# Reading an antibody interface with indole-3-glycerol-phosphate synthase

The starting design is an antibody Fv that sits across helices, strands and loops of indole-3-glycerol-phosphate synthase from Campylobacter. Nothing here is measured in a lab: every structure and outcome is computed.

Target: MKILGDELIKFEPLYLCKSEDEISSSRQNLFKFDRNFIKRALEVGASFSVFVTNANEAIIANAAGAKFIIADIDIAKDLAKIAESYLFDALIAVLIKDESELAQLAKFNIDAAILPNAIKE

Starting design: VH: QVQLVQSGAEVKKPGSSVKVSCKASGGDFSFSIISWVRQAPGQGLEYLGEVIIFFDKVNYNKKFKGRVTITADKSTSTAYMELSSLRSEDTAVYYCARRPLTNFSPDTSEEYWGQGTMVTVSS VL: DVVMTQSPLSLPVTLGQPASISCRSSQSLVDNNGFTQLNWFQQRPGQSPRRLIYKASRRASGVPDRFSGSGSGTDFTLKISRVEAEDVGVYYCMQDLQIPHTFGQGTKLEIK

A model of the two together, with the target as the first chain:
Amino acid sequence: MKILGDELIKFEPLYLCKSEDEISSSRQNLFKFDRNFIKRALEVGASFSVFVTNANEAIIANAAGAKFIIADIDIAKDLAKIAESYLFDALIAVLIKDESELAQLAKFNIDAAILPNAIKE
Amino acid sequence: QVQLVQSGAEVKKPGSSVKVSCKASGGDFSFSIISWVRQAPGQGLEYLGEVIIFFDKVNYNKKFKGRVTITADKSTSTAYMELSSLRSEDTAVYYCARRPLTNFSPDTSEEYWGQGTMVTVSS
Amino acid sequence: DVVMTQSPLSLPVTLGQPASISCRSSQSLVDNNGFTQLNWFQQRPGQSPRRLIYKASRRASGVPDRFSGSGSGTDFTLKISRVEAEDVGVYYCMQDLQIPHTFGQGTKLEIK
């Protein structure tokens, strides 16, 4: 399991994009699933991660080359099974409050845990 | 134990505006969804809208579109709901509620409610 | 908008006895992930609302296990296995599948 935002572990920050113009090829871009944001990221050759609300969004995001696919824990548990079955390159991730949640995520084969400190604006 | 503190009661004239504040303490404000719900005297609950602070995204009940403005200030951890062109039927208690953007655990939900703000619209 | 219809609107109950509240939605509340987006709220006299049940059958944190939710599709039930004095108040079902979120009319639970 990868951990983003812990003091002991080197990580690449995720930069929140509120508009397409904020998508930059120099950093890991983060946005909620949006076909136009993904299209823009691909046009400029930018790395990106997405919040998704369902499996269809996750399947599209993985096929488009997302690094992290972030979902609510209930959705992420199912996404982890889909990702294993279809050999996703993208990592299924959950936003966690603190390290006390890590053991629970490991039970569900979640690929990454993201702490608030990992996300920049 | 109150984690959301709302501004005090207001008495307003028809045609004016009201802005209710909702100050959050504890938790991470940026990873919150702040919802606004009202309750007219002796009546049920009615959803006004919500702000998803992380995405700077506001969802409105279309019934109030054009009259309701929902905003948030991360520097003060405060959400606002402004209702314009007030009418007597807008007399209600206005609540804010805070929930996390995503659940951190399958079996928990950290949801907190403000104490409510009575808004009275009378001529 | 999704219309939520509760019954009964008034529910007098003898202390220690079970109570049951029904809620019907004008359309299915099942989302794209197979979860049912139906919630139950409690509002005690003079207090703010409190979520009791989410996703039709899951208890929120700190909610006693005498509260249970069931149902799927369009028909839902909140049950209290043994009513206690502190359960007096108004109960609302609410859907959060679609914006706007919509509430039922409320069911006032009283001890008779």

Binder residues are labelled heavy or light, and all others belong to the target. Numbering runs sequentially along each chain, without an antibody scheme.

Heavy F31, heavy F54 and heavy F55 cover a largely hydrophobic surface that includes target L16, F51, L95 and I119. CDR-H3 reaches target D72, K97 and Q104, while the light chain lies over target T53, D74 and I75. Each trial makes one mutation in the best design so far, called the parent sequence.

## 1. Light N33S

Consider light N33S. Relative to the parent sequence, predicted affinity falls. This CDR-L1 asparagine hydrogen-bonds to the backbone of target T53 and rests against N54 and I75. The serine variant has no reliable pose, but its shorter side chain may fail to reach that backbone. Asparagine stays.

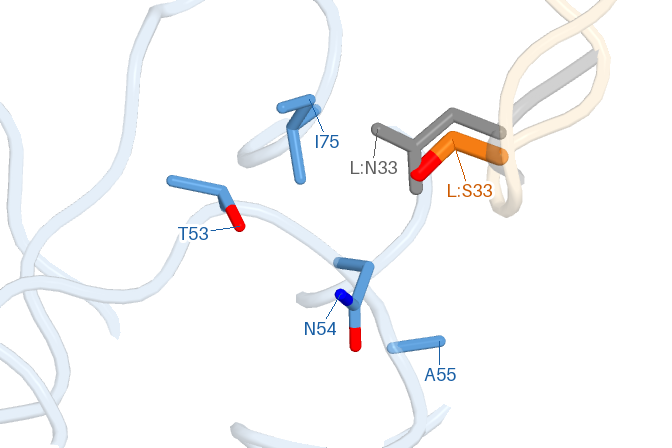
Light N33S, with the old side chain in gray, the new in orange, and target T53, N54, A55 and I75 in blue. These views use one predicted model apiece and draw its polar contacts as dashes; the description keeps to bonds found in a majority of the models.

## 2. Heavy F104E

By the model's reckoning, the heavy F104E variant is a weaker binder than the parent sequence. The CDR-H3 ring lies against target L95, I96, K97 and E101, whereas the glutamate variant cannot be placed with confidence. A negative charge probably suits neither the hydrophobic residues nor E101, and the mutation is dropped.

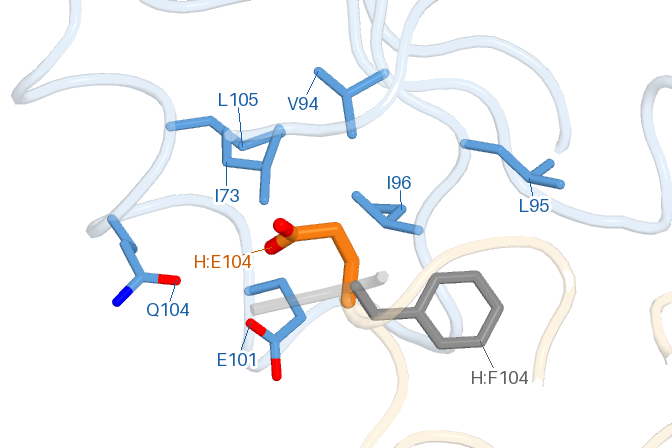
Heavy F104E laid onto the parent's pose, near target L95, I96 and E101.

## 3. Heavy F54I

In CDR-H2, heavy F54I is predicted to weaken binding. Phenylalanine contacts target L16, L30, F51 and I119; with isoleucine, the pose is uncertain. Both are hydrophobic, so the trouble may be shape, since isoleucine branches right beside the backbone. The parent sequence stands.

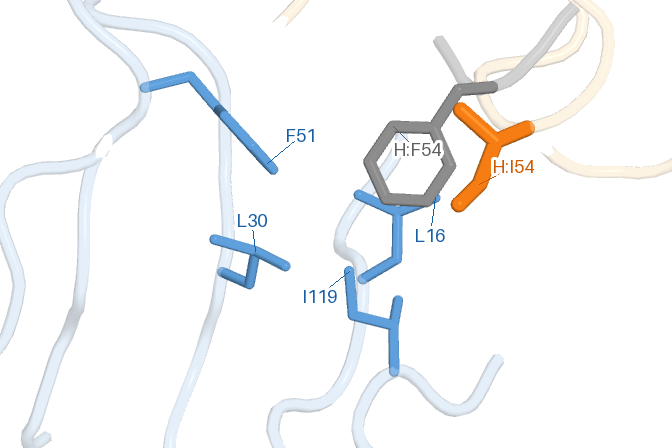
Heavy F54I beside target L16, L30, F51 and I119.

## 4. Heavy D28H

Take heavy D28H, which neither raises nor lowers predicted affinity. The CDR-H1 aspartate only grazes target P116, while histidine settles against it. Light K55 gains a salt bridge to target D72, but heavy D56 loses contact with target K18, as does heavy T102 with D72. These shifts may cancel, and aspartate stays.

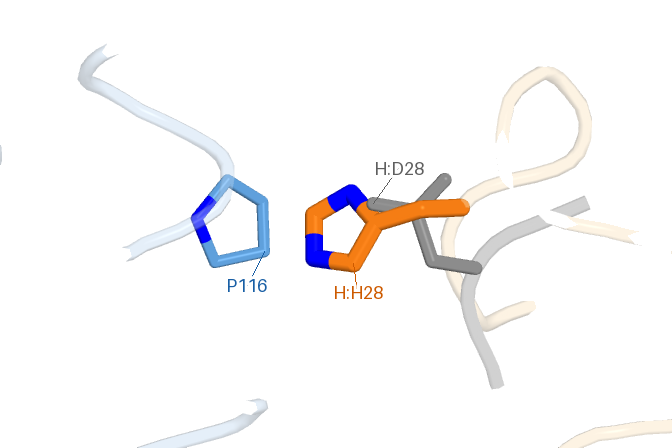
Heavy D28H beside target P116.

## 5. Heavy D28Y

The model rates heavy D28Y a weaker binder than the parent sequence. Aspartate's faint contact with target P116 gives way to an unreliable pose, so the contacts do not explain the loss. Tyrosine is set aside.

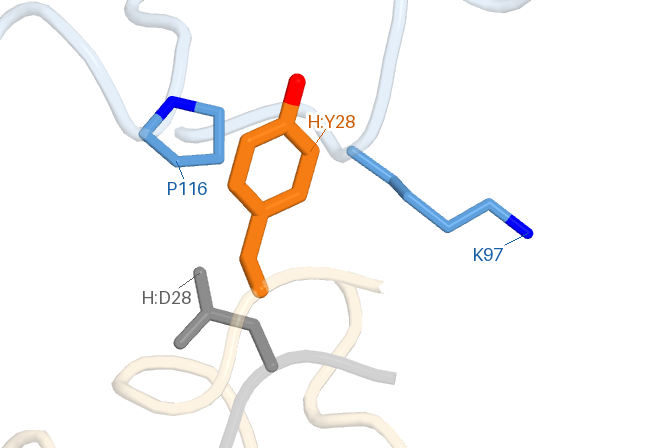
Heavy D28Y with target K97 and P116.

## 6. Heavy D28L

At the same position, heavy D28L is expected to weaken binding. Again no dependable pose emerges, and aspartate remains. With histidine tolerated but tyrosine and leucine disfavored, this spot near target P116 may prefer less hydrophobic side chains.

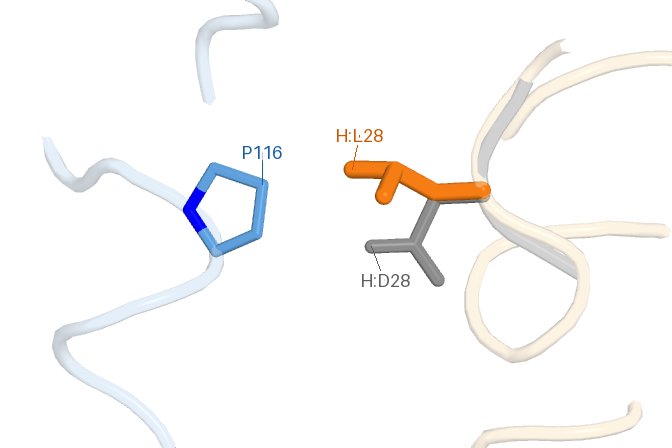
Heavy D28L laid onto the parent's pose, beside target P116.

## 7. Heavy F104Y

Consider heavy F104Y. Predicted affinity is about level with the parent sequence, which is retained. Phenylalanine's packing against target L95, I96, K97 and E101 becomes glancing contact with I73, E101 and Q104. Given the glutamate result, an uncharged ring may matter more than its exact partners.

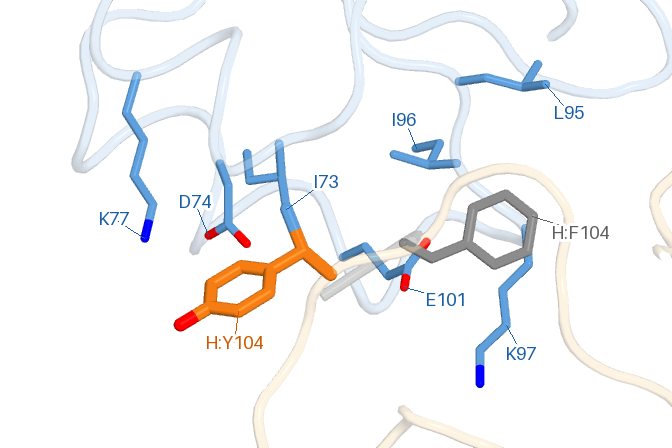
Heavy F104Y among target I73, L95, I96, K97 and E101.

## 8. Heavy N103I

As modelled, heavy N103I binds more weakly than the parent sequence and is dropped. This CDR-H3 asparagine hydrogen-bonds to target D72 through its backbone, and the variant has no trustworthy pose. Isoleucine could in principle make that bond, so its branching may instead disturb the loop's shape.

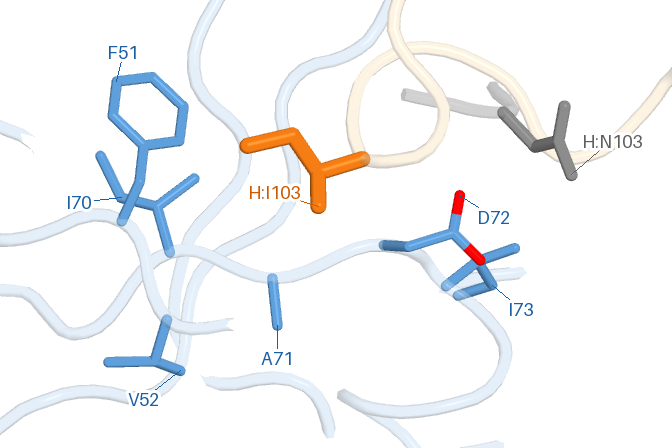
Heavy N103I laid onto the parent's pose, near target A71, D72 and I73.

## 9. Heavy P106Y

Further along CDR-H3, heavy P106Y leaves predicted binding about as it is. Proline skims target I73, D74, K77 and Q104. Tyrosine presses against I73, K77 and F108, but heavy T102 loses contact with target D72. The extra packing brings no clear benefit, so proline stays.

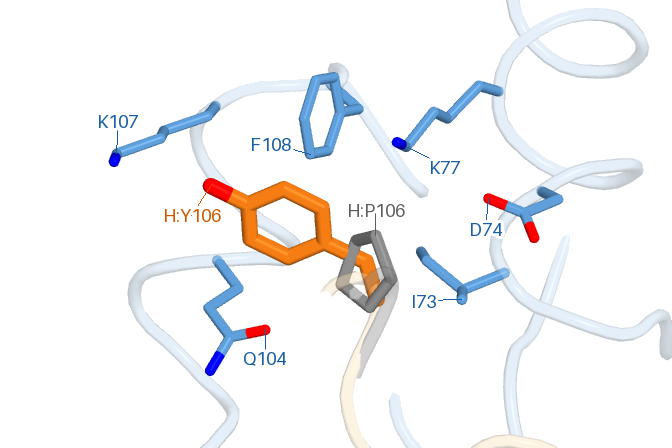
Heavy P106Y with target I73, K77 and F108.

## 10. Heavy K57E

With heavy K57E, predicted affinity rises far above that of the parent sequence. The CDR-H2 lysine just brushes target K32, another positive charge. Glutamate lies against K32 and forms a salt bridge, while heavy D56 gains one with target K18. Matching these lysines with acids likely explains the gain, and the mutation is carried forward.

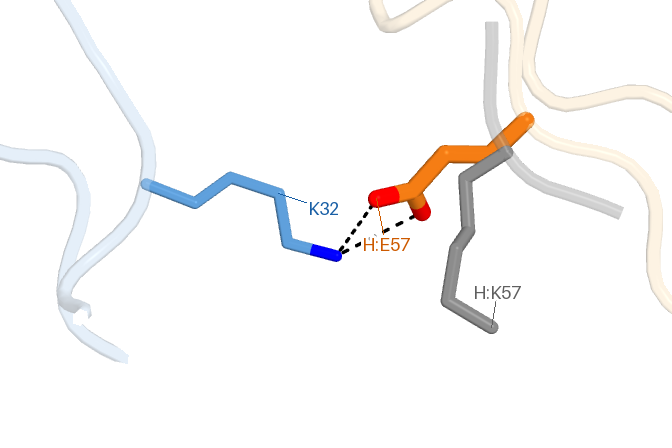
Heavy K57E beside target K32.

## 11. Heavy E57A

By the model's reckoning, heavy E57A is a far weaker binder than the new parent sequence. Alanine cannot form the salt bridge to target K32, and the pose becomes uncertain. This suggests that the acid itself contributes, beyond removing lysine's repulsion. Glutamate stays.

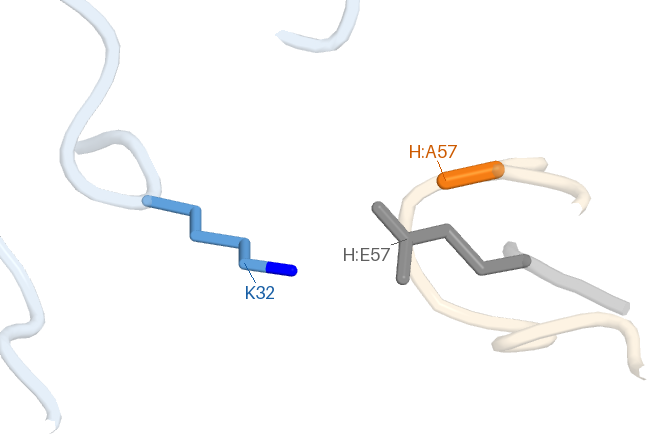
Heavy E57A beside target K32.

## 12. Light N33F

Back in CDR-L1, light N33F is predicted to weaken binding greatly and is discarded. The variant cannot be placed reliably. Its ring is unable to replace asparagine's hydrogen bond to the target T53 backbone, and may also crowd N54 and I75.

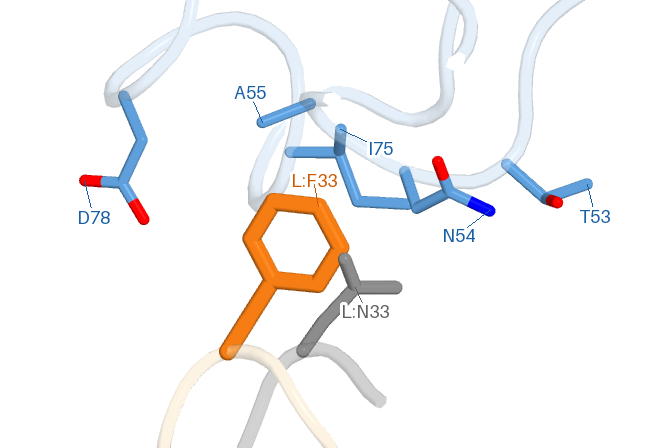
Light N33F with target T53, N54 and I75.

## 13. Light N33R

Now consider light N33R. Predicted affinity drops far below that of the parent sequence, which stands. Arginine keeps contact with target I75 and forms a salt bridge to D72, but gives up the bond to T53. Heavy N103 also loses its backbone bond to D72. The new charge pair apparently cannot repay those losses.

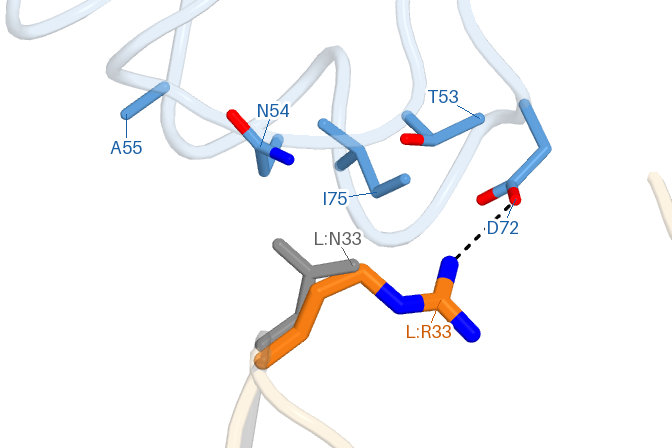
Light N33R with target T53, D72 and I75.

## 14. Heavy F54L

The model rates heavy F54L a far stronger binder, and it becomes the parent sequence. Phenylalanine touches target L16, F51 and I119; leucine keeps F51 and I119. Heavy F31 gains contact with target L115, while heavy D56 loses its packing and salt bridge with target K18.

These contacts alone do not explain so large a gain. Leucine is smaller than phenylalanine and branches further out than isoleucine, which may let the loops seat better, though isoleucine was tried in an earlier parent.

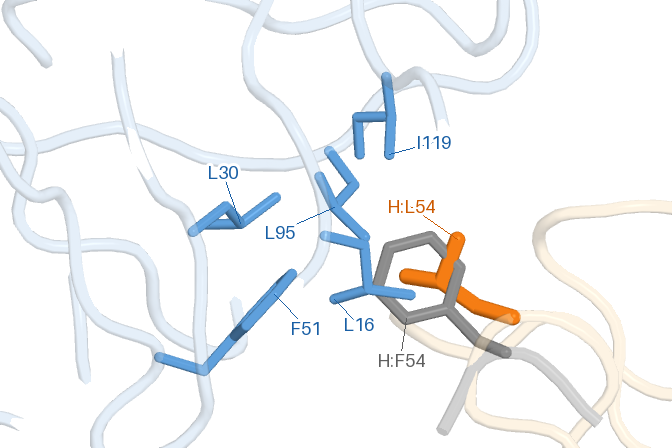
Heavy F54L among target L16, F51 and I119.

## 15. Light N33D

In CDR-L1, light N33D is expected to weaken binding. Aspartate trades target T53 and I75 for contact with N54 and a hydrogen bond to the A55 backbone. Heavy F31 loses target L115, and heavy L54 loses target I119, suggesting that the swap shifts the wider interface. Asparagine is retained.

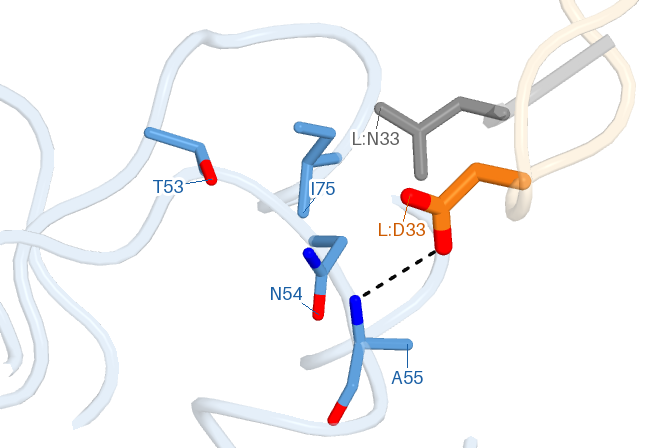
Light N33D with target T53, N54, A55 and I75.

## 16. Heavy F31K

Take heavy F31K, which sharply lowers predicted affinity. The CDR-H1 ring nestles among target L95, I96, L115, P116 and I119. Lysine keeps only P116 and I119, and heavy T102 loses target D72. A charged, flexible chain probably fills this hydrophobic patch poorly, so phenylalanine stays.

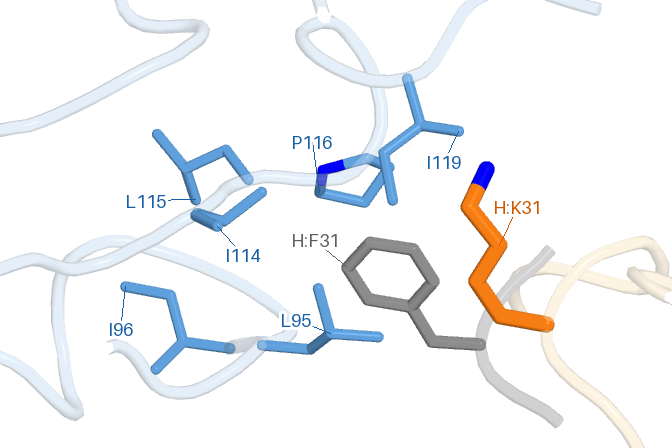
Heavy F31K among target L95, I96, L115, P116 and I119.

## 17. Heavy T102M

As modelled, heavy T102M is a stronger binder than the parent sequence and is kept. The CDR-H3 threonine contacts only target D72. Methionine also reaches F51, A71 and L95 on the target's strands, where its longer, nonpolar chain likely covers surface that threonine cannot.

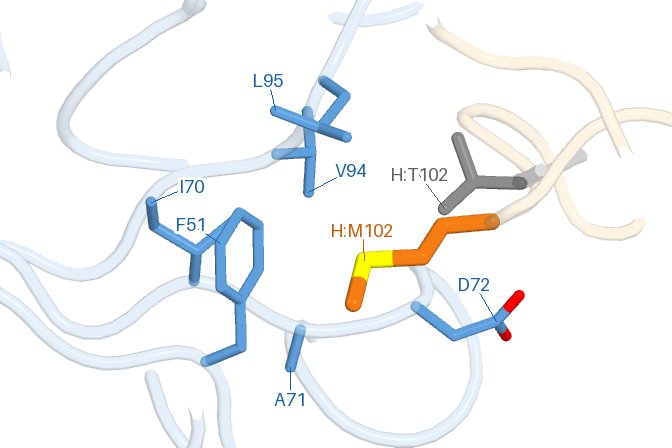
Heavy T102M with target F51, A71, D72 and L95.

## What the predictions favor

The best design of the series carries heavy K57E, heavy F54L and heavy T102M. It has a confidently modelled interface and is predicted to bind far better than the start.

Final design: VH: QVQLVQSGAEVKKPGSSVKVSCKASGGDFSFSIISWVRQAPGQGLEYLGEVIILFDEVNYNKKFKGRVTITADKSTSTAYMELSSLRSEDTAVYYCARRPLMNFSPDTSEEYWGQGTMVTVSS VL: DVVMTQSPLSLPVTLGQPASISCRSSQSLVDNNGFTQLNWFQQRPGQSPRRLIYKASRRASGVPDRFSGSGSGTDFTLKISRVEAEDVGVYYCMQDLQIPHTFGQGTKLEIK

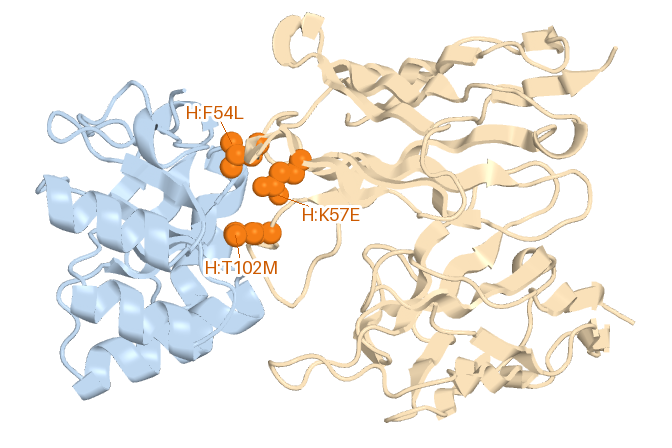
The final complex, with the target pale blue, the binder pale orange and side chains that differ from the start as orange spheres.

Over target F51, L95 and I119, the predictions favor hydrophobic side chains of particular shapes: phenylalanine at heavy 31, leucine at heavy 54 and methionine at heavy 102. Heavy 104 accepts phenylalanine or tyrosine. Around that core, they favor glutamate at heavy 57 facing target K32, asparagine at light 33 for the target T53 backbone, and asparagine at heavy 103 beside target D72. Salt bridges from light K55 and light R58 to target D74, and from heavy E110 to target K97, appear in both the starting and final designs but go untested.

The predictions argue against lysine at heavy 31, glutamate at heavy 104, lysine or alanine at heavy 57, isoleucine at heavy 54 or 103, and tyrosine or leucine at heavy 28. Light N33 is best left alone, since every replacement tried lowers predicted affinity, even those that make a new polar contact.